# Side-chain replacements in a minibinder against ribosomal protein bS6

The target is the small ribosomal subunit protein bS6 from Prochlorococcus: MSEQPYYETMYILRPDIPEEEVDSHLKKYSEILEKSETEVLDSQMRGKRRLAYPIAKHKEGIYVQLSHKGNGQQVATLERAMRLSEDVIRYITVKQDGPLPTPKPTSKENEPEKEEVKPTEEKTESPSKDEKKEDSKE

The starting design is a 93-residue minibinder: DEEERLEELAEELVNYMISFYFDFPEIYDGFSEKFFEKIVENAMEEFGISAEEAEELLELFLKEPDNYSEEEKAIVEYFIKAIKELLEEEEEQ

This is the structural model for those sequences.
């Protein structure tokens, strides 16, 4: 029992919704995970991409990545919410055995000075980084 | 006629499953067996088919591989392997 696994969900939204509605989906799924006592490690809108294969006649989709740490029971709840949404055209959740993802860039905690992270059995600094300012698109 | 319909369904199933491999490269690293099994489970639910039906459709797809790359054929074979694993786990129960 060495590694602490985490889950990575990718989902694809219909290409014809505005980015502001994409943010609404990000918030909704984060809240669902938090209600399931699940730590959200990362939640990123990846932007609109062309699909390798058309899905339901769509040739593009808006990709979103959602990394979360929990016992696995949160996955059914999360995926059901995505299945019920007409804006989500594809989703998948995969269990990852690798090291936990590092926090996003803005770690206000002054902690990243250590560089080396041992296999900590405790959860890392779980705090969501949530409020990024999409005003300044990068 | 029924054969043509099955071939269309097989192609739809393959496109559905392969899209996870090509469209989500960030998470499929290394041909993880769990990754392929999860895609199979999603496909069975989406198409309303059993694991046995999915296996039959994927094998039907492989009979006409002329318009598909070697990578695509290999990926389908991994899906078939994942389905067989699921079937073996449920064989006697």

The site is mostly a face of the target's β-strands, where Met10, Ile12, Tyr63, Ile92 and Val94 offer a largely nonpolar surface near Arg90. It also includes a target loop carrying Leu51, Ala52 and Tyr53, and a target helix carrying Glu79 and Arg83. The binder meets it mainly with helix 1, helix 2 and the loop between them.

Every structure and every effect on binding described here is computed, not measured. Each design is compared with the reference, the best design up to that point. Replacements are always in the binder.

## Isoleucine 39 to phenylalanine

Ile39, in binder helix 2, rests against target Ile92. According to the structural model, changing it to phenylalanine decreases binding, and the starting design remains the reference. No reliable pose emerges, though the ring may be too bulky for this spot.

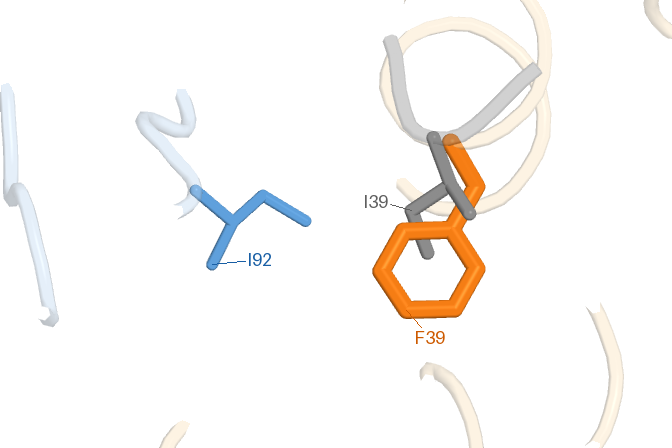
Isoleucine 39 to phenylalanine beside target Ile92, with the old side chain gray, the new one orange and target residues blue. Here and below, any dashes link polar atoms that lie close in one sampled model; a bond that most other predictions lack is treated as absent in the text.

## Aspartate 23 to asparagine, lysine 38 to arginine

Asp23, in helix 1, hydrogen-bonds to target Tyr63 and the backbone of Ala52. Lys38, in helix 2, forms a salt bridge with target Glu79 and touches Ile92. In this binder, the two replacements are predicted to boost binding, and the design becomes the reference.

The pose shifts. Asn23 lies against target Leu51 and bonds to the backbone of both Ala52 and Tyr53, while its own backbone bonds to Tyr63. Arg38 keeps lysine's contacts and also reaches the backbone of target Thr93. Binder Lys34 pairs with target Asp97, and binder Ile39 eases away from target Ile92. The added backbone bonds may help, but this comparison cannot divide the credit.

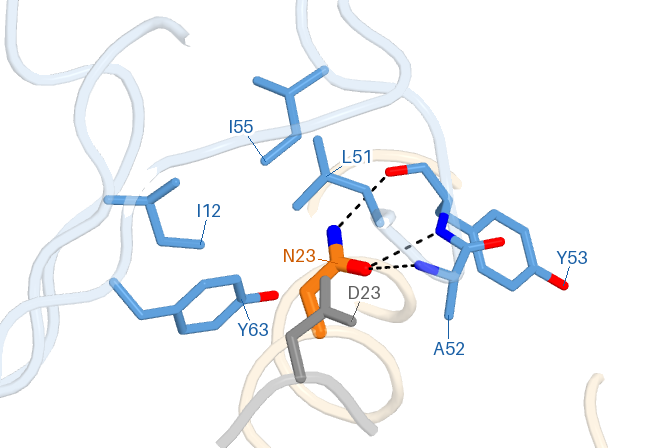
Aspartate 23 to asparagine among target Leu51, Ala52, Tyr53 and Tyr63.

## Isoleucine 18 to phenylalanine

Ile18, in helix 1, leans on target Tyr53. As a variant of the reference, the phenylalanine design is a stronger predicted binder and takes its place. The partner is unchanged, so the gain plausibly comes from a broad aromatic ring covering the tyrosine better.

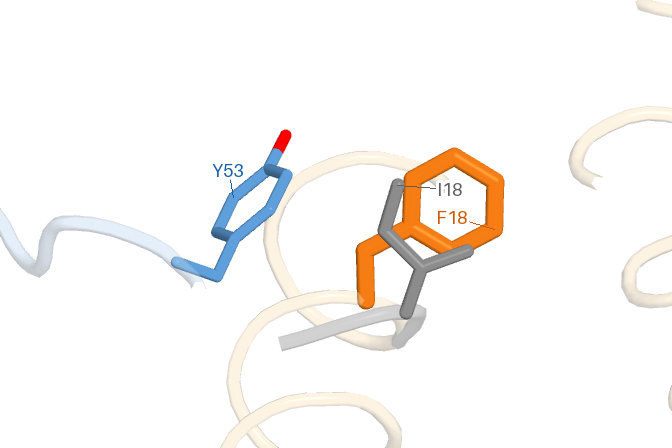
Isoleucine 18 to phenylalanine beside target Tyr53.

## Asparagine 23 to aspartate, lysine 34 to histidine

Asn23 bonds to the backbone of target Ala52 and Tyr53. Lys34, in helix 2, now only grazes target Val94, Lys95 and Asp97. The model flags a large possible affinity loss for this pair, and the reference stands.

Asp23 keeps the bond to Ala52 but not to Tyr53, and His34 finds no lasting partner. Binder Asn15 and Asn42 also lose hydrogen bonds, although binder Glu72 gains one to target Tyr53. A charge against the target loop may be costly.

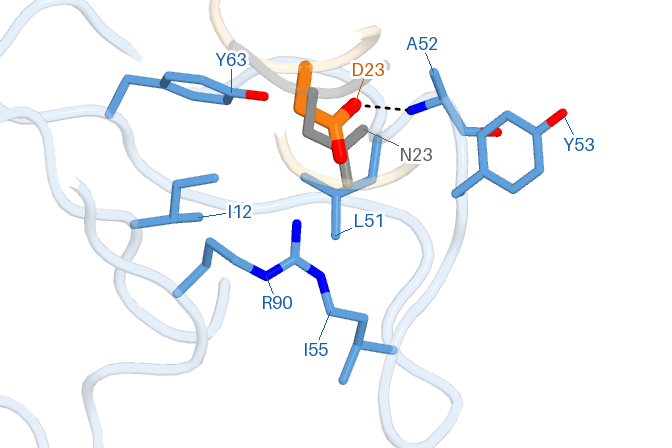
Asparagine 23 to aspartate near target Leu51, Ala52, Tyr53 and Tyr63.

## Phenylalanine 18 to methionine, asparagine 23 to aspartate

Phe18 and Asn23 both contact target Tyr53. Under these replacements, predicted affinity goes down sharply, and neither is kept. The model cannot place the binder with confidence, so contacts do not show whether the lost ring or the added charge matters more.

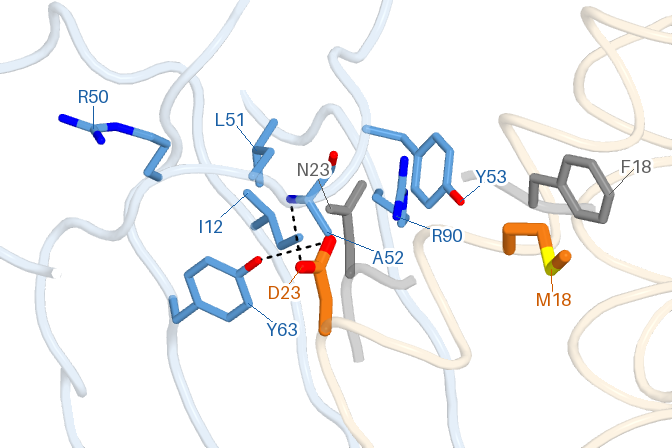
Phenylalanine 18 to methionine and asparagine 23 to aspartate near target Ala52, Tyr53 and Tyr63.

## Phenylalanine 22 to isoleucine, glutamate 45 to alanine

Phe22, in helix 1, sits against target Tyr53, and Glu45, in helix 2, pairs with target Arg83. According to the model, this design binds far more weakly, so it is set aside. Its pose is uncertain. Removing either the ring or the salt bridge could be responsible.

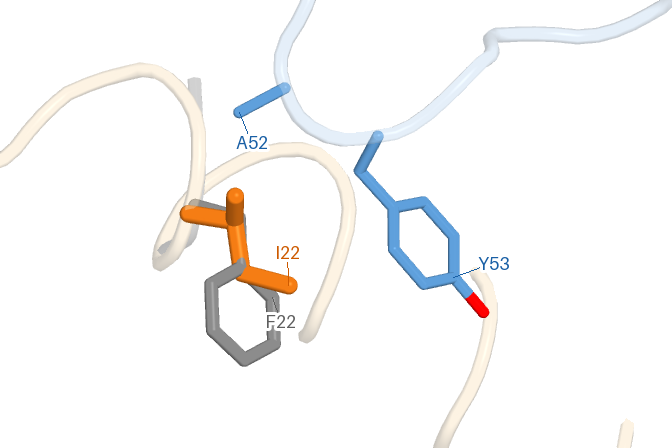
Phenylalanine 22 to isoleucine, laid onto the reference pose beside target Ala52 and Tyr53.

## Serine 19 to proline

Ser19, in helix 1, touches target Tyr53 and hydrogen-bonds to Arg90. In this binder, proline is expected to reduce binding greatly, and serine stays. No dependable pose is found. Proline lacks both the hydroxyl and a backbone NH, so it probably gives up the bond and distorts the helix.

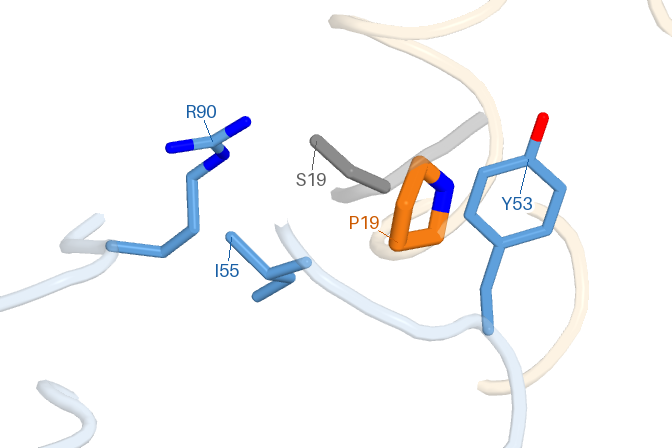
Serine 19 to proline, laid onto the reference pose near target Tyr53, Ile55 and Arg90.

## Tyrosine 28 to lysine, phenylalanine 35 to arginine

Tyr28, in the binder loop, touches target Glu8 and Val94, while Phe35, in helix 2, touches target Ile92. The variant is predicted to bind about as well as the reference, which is retained.

Lys28 makes no stable contact, but Arg35 lies along target Val94 and hydrogen-bonds to Gln96, and binder Ile27 gains contact with target Ile92. These gains may offset the lost rings.

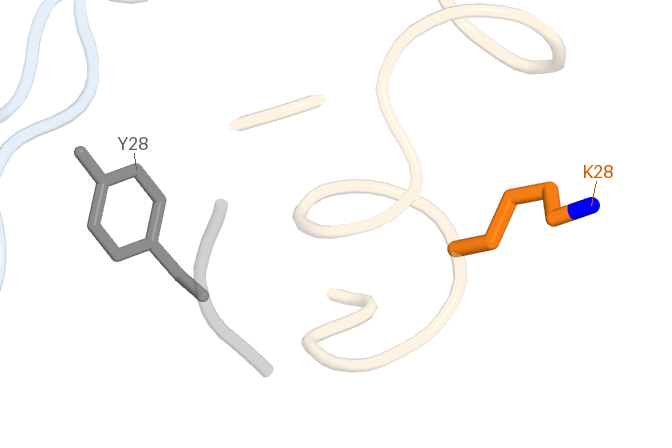
Tyrosine 28 to lysine, with the old binder laid onto the new pose and no target residue near enough to draw.

## Arginine 38 to tyrosine, glutamate 45 to histidine

Arg38 and Glu45 form salt bridges with target Glu79 and Arg83, respectively. The model flags a large possible affinity loss, and the reference is unchanged.

Tyr38 still touches target Ile92 and hydrogen-bonds to Glu79, but misses the Thr93 backbone. His45 scarcely reaches target Arg83, and binder Asn42 loses its bond to the target Tyr91 backbone. Neutral side chains seem poor substitutes for these charge pairs.

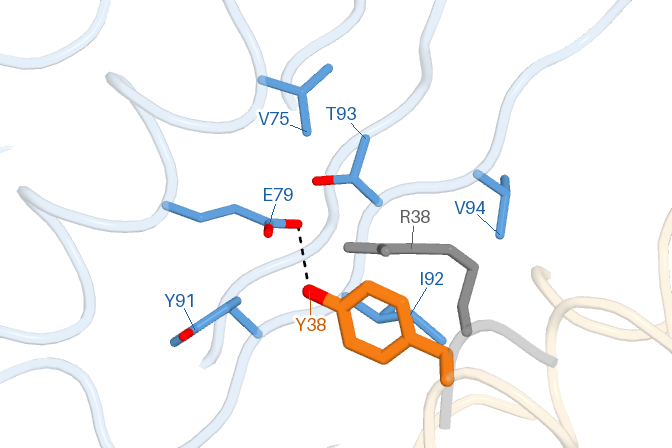
Arginine 38 to tyrosine among target Glu79, Ile92 and Thr93.

## Asparagine 23 to aspartate

Here Asn23, which bonds to the backbone of target Ala52 and Tyr53, changes alone. Under this replacement, computed affinity falls steeply, and asparagine stays.

Asp23 retains the hydrogen bonds and loses only its packing against target Tyr53, so contacts explain little. A likely cause is the cost of shielding a carboxylate from water without a positive partner. This replacement could by itself account for the losses in both earlier pairs containing it.

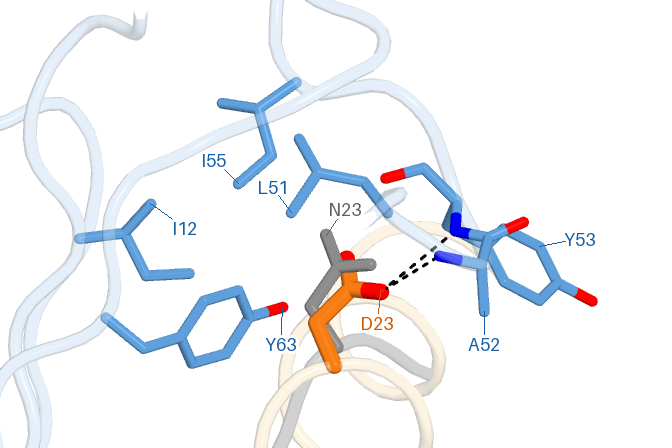
Asparagine 23 to aspartate among target Leu51, Ala52, Tyr53 and Tyr63.

## Phenylalanine 22 to leucine, arginine 38 to phenylalanine

Phe22 contacts target Tyr53, and Arg38 engages target Glu79, Ile92 and Thr93. According to the model, the pair greatly decreases binding and is not carried forward. There is no trustworthy pose to inspect. Phenylalanine cannot make arginine's polar bonds, though losing the ring at 22 may also matter.

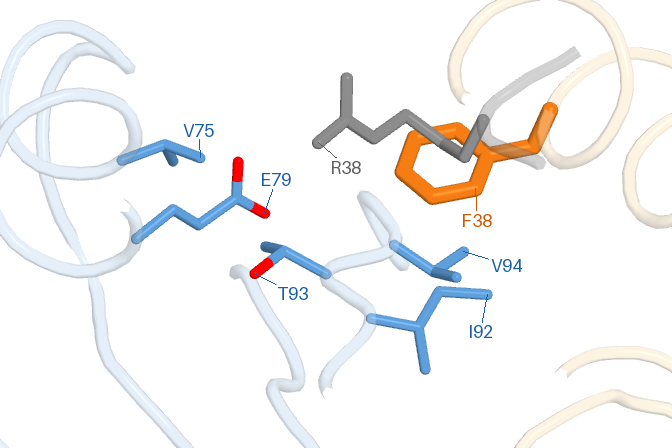
Arginine 38 to phenylalanine near target Glu79, Ile92 and Thr93.

## Asparagine 42 to arginine, glutamate 45 to valine

Asn42, in helix 2, bonds to the backbone of target Tyr91, and Glu45 pairs with target Arg83. In this binder, the replacements reduce predicted binding, and the reference holds.

Arg42 forms a salt bridge with target Glu79 and both touches and hydrogen-bonds to Tyr91, while Val45 has no steady partner. The new bridge apparently does not repay what is lost.

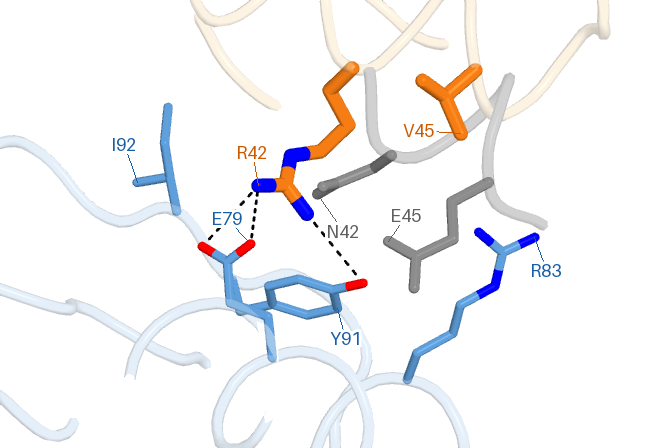
Asparagine 42 to arginine and glutamate 45 to valine near target Glu79, Arg83 and Tyr91.

## Asparagine 23 to tryptophan, lysine 34 to asparagine

Asn23 grips the target loop, while Lys34 only brushes target Val94, Lys95 and Asp97. The variant is a weaker predicted binder than the reference and is dropped.

Trp23 touches target Leu51 but makes no bonds to the loop backbone, and binder Asn15 loses its bond to target Tyr53. Asn34 remains marginal. Bulk at 23 probably cannot substitute for a well-placed amide.

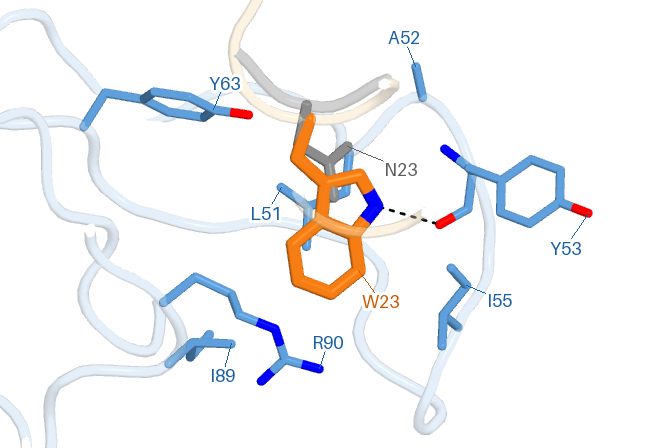
Asparagine 23 to tryptophan near target Leu51, Ala52, Tyr53 and Tyr63.

## Isoleucine 27 to leucine, isoleucine 39 to alanine

Ile27, in the binder loop, rests on target Met10 and Val94, while Ile39 now hardly touches target Ile92. The model flags a large possible affinity gain, and this design becomes the reference.

Leu27 reaches target Glu8 as well as Met10 and Val94, and Ala39 remains at the margin. Binder Phe22 gains contact with target Ala52, and binder Phe35 with target Val94. Leucine's shape and the room freed by alanine may let the binder settle closer, but neither replacement is tested alone.

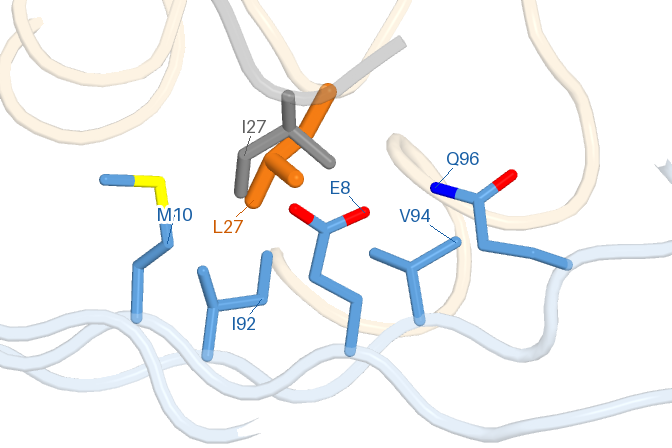
Isoleucine 27 to leucine among target Glu8, Met10 and Val94.

## Asparagine 15 to arginine, glycine 30 to lysine

Asn15, in helix 1, touches and hydrogen-bonds to target Tyr53. Gly30, in the loop, has no regular target contact. Under these replacements, modelled affinity goes down, and neither is kept.

Arg15 touches the tyrosine without the bond, and Lys30 finds no partner. The pose shifts, bringing binder Phe31 onto target Glu8, Val94 and Gln96. However, binder Phe22 leaves target Ala52, binder Phe35 leaves target Val94, and a salt bridge from binder Lys34 to target Asp97 breaks. The trade appears unfavorable.

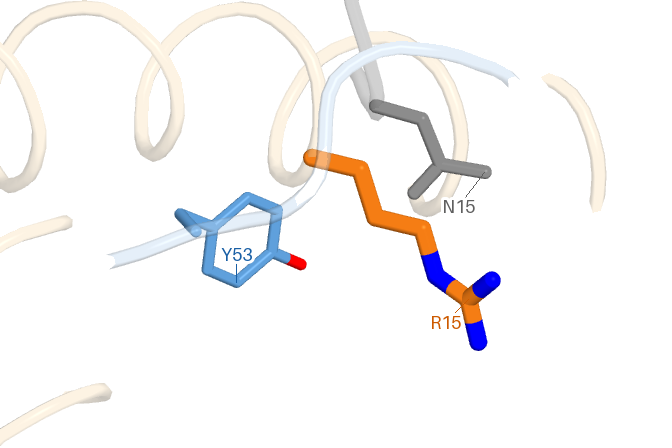
Asparagine 15 to arginine beside target Tyr53.

## Lysine 34 to arginine, arginine 38 to aspartate

In the current reference, Lys34 pairs with target Asp97 and Arg38 with target Glu79. According to the model, the replacements decrease binding sharply, so the reference stays. No convincing pose results. Arg34 preserves its charge, whereas Asp38 would face another acid, making repulsion the likelier cause.

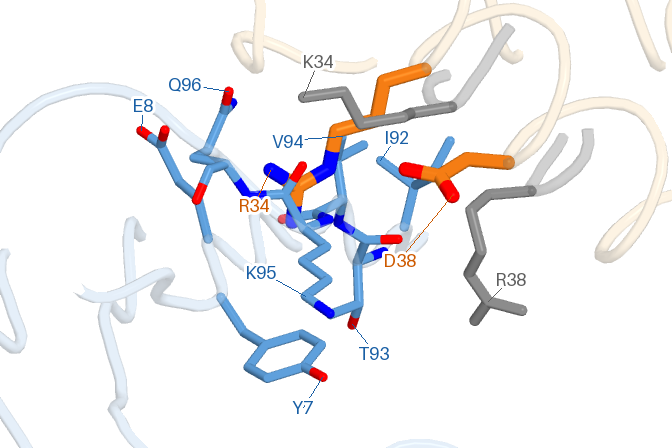
Lysine 34 to arginine and arginine 38 to aspartate, laid onto the reference pose near target Ile92, Thr93, Val94 and Lys95.

## Leucine 27 to alanine, lysine 34 to aspartate

Leu27 covers target Glu8, Met10 and Val94, and Lys34 pairs with target Asp97. In this binder, the pair is predicted to reduce binding greatly and is not adopted.

Ala27 only skims target Val94 and Gln96. Asp34 touches target Val94 and Lys95 and bonds to the Lys95 backbone, while binder Phe24 gains contact with target Tyr91. These additions seem not to make up for the lost packing and salt bridge.

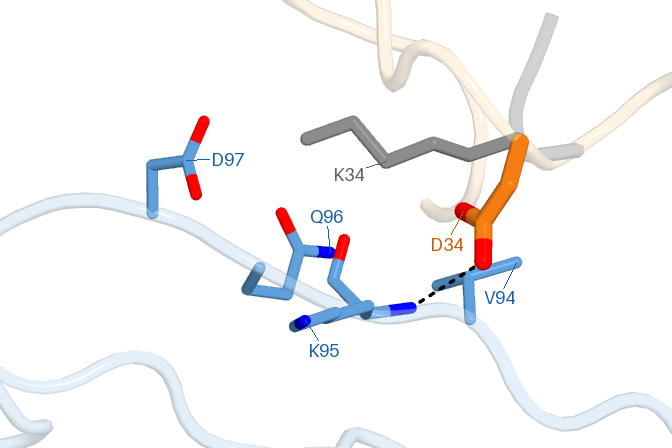
Lysine 34 to aspartate near target Val94, Lys95, Gln96 and Asp97.

## The best design and what the target favors

The best design carries Phe18, Asn23, Leu27, Arg38 and Ala39 in place of the starting residues. It has a confidently modelled interface and is predicted to bind far better than the starting design.

Its sequence is: DEEERLEELAEELVNYMFSFYFNFPELYDGFSEKFFERAVENAMEEFGISAEEAEELLELFLKEPDNYSEEEKAIVEYFIKAIKELLEEEEEQ

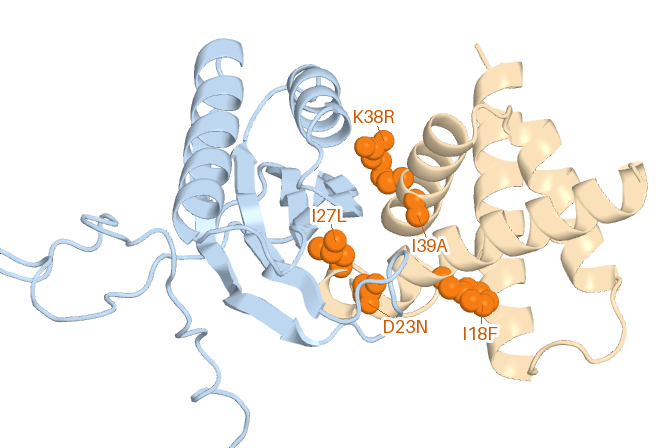
The final complex, with the target pale blue, the binder pale orange and side chains that differ from the start as orange spheres.

On the target's strands, the predictions favor nonpolar cover: binder Leu27 over target Met10 and Val94, alongside binder Phe20 and Phe24 at target Ile92, although those two rings are never varied. Position 39 appears to suit a small side chain, while 28 and 35 tolerate a joint change to basic residues.

Around target Tyr53, they favor a ring at binder position 18, probably another at 22, and small hydrogen-bonding residues at 15 and 19. The clearest preference is neutral asparagine at 23, against the target loop's backbone.

Along binder helix 2, they favor complementary charges: Lys34 for target Asp97, Arg38 for target Glu79 and Glu45 for target Arg83, with binder Asn42 bonding to the target Tyr91 backbone. This evidence comes from paired replacements and is less certain.

The predictions argue against aspartate at 23, proline at 19 and phenylalanine at 39 and, more tentatively, against shrinking Leu27 or removing or reversing those charges.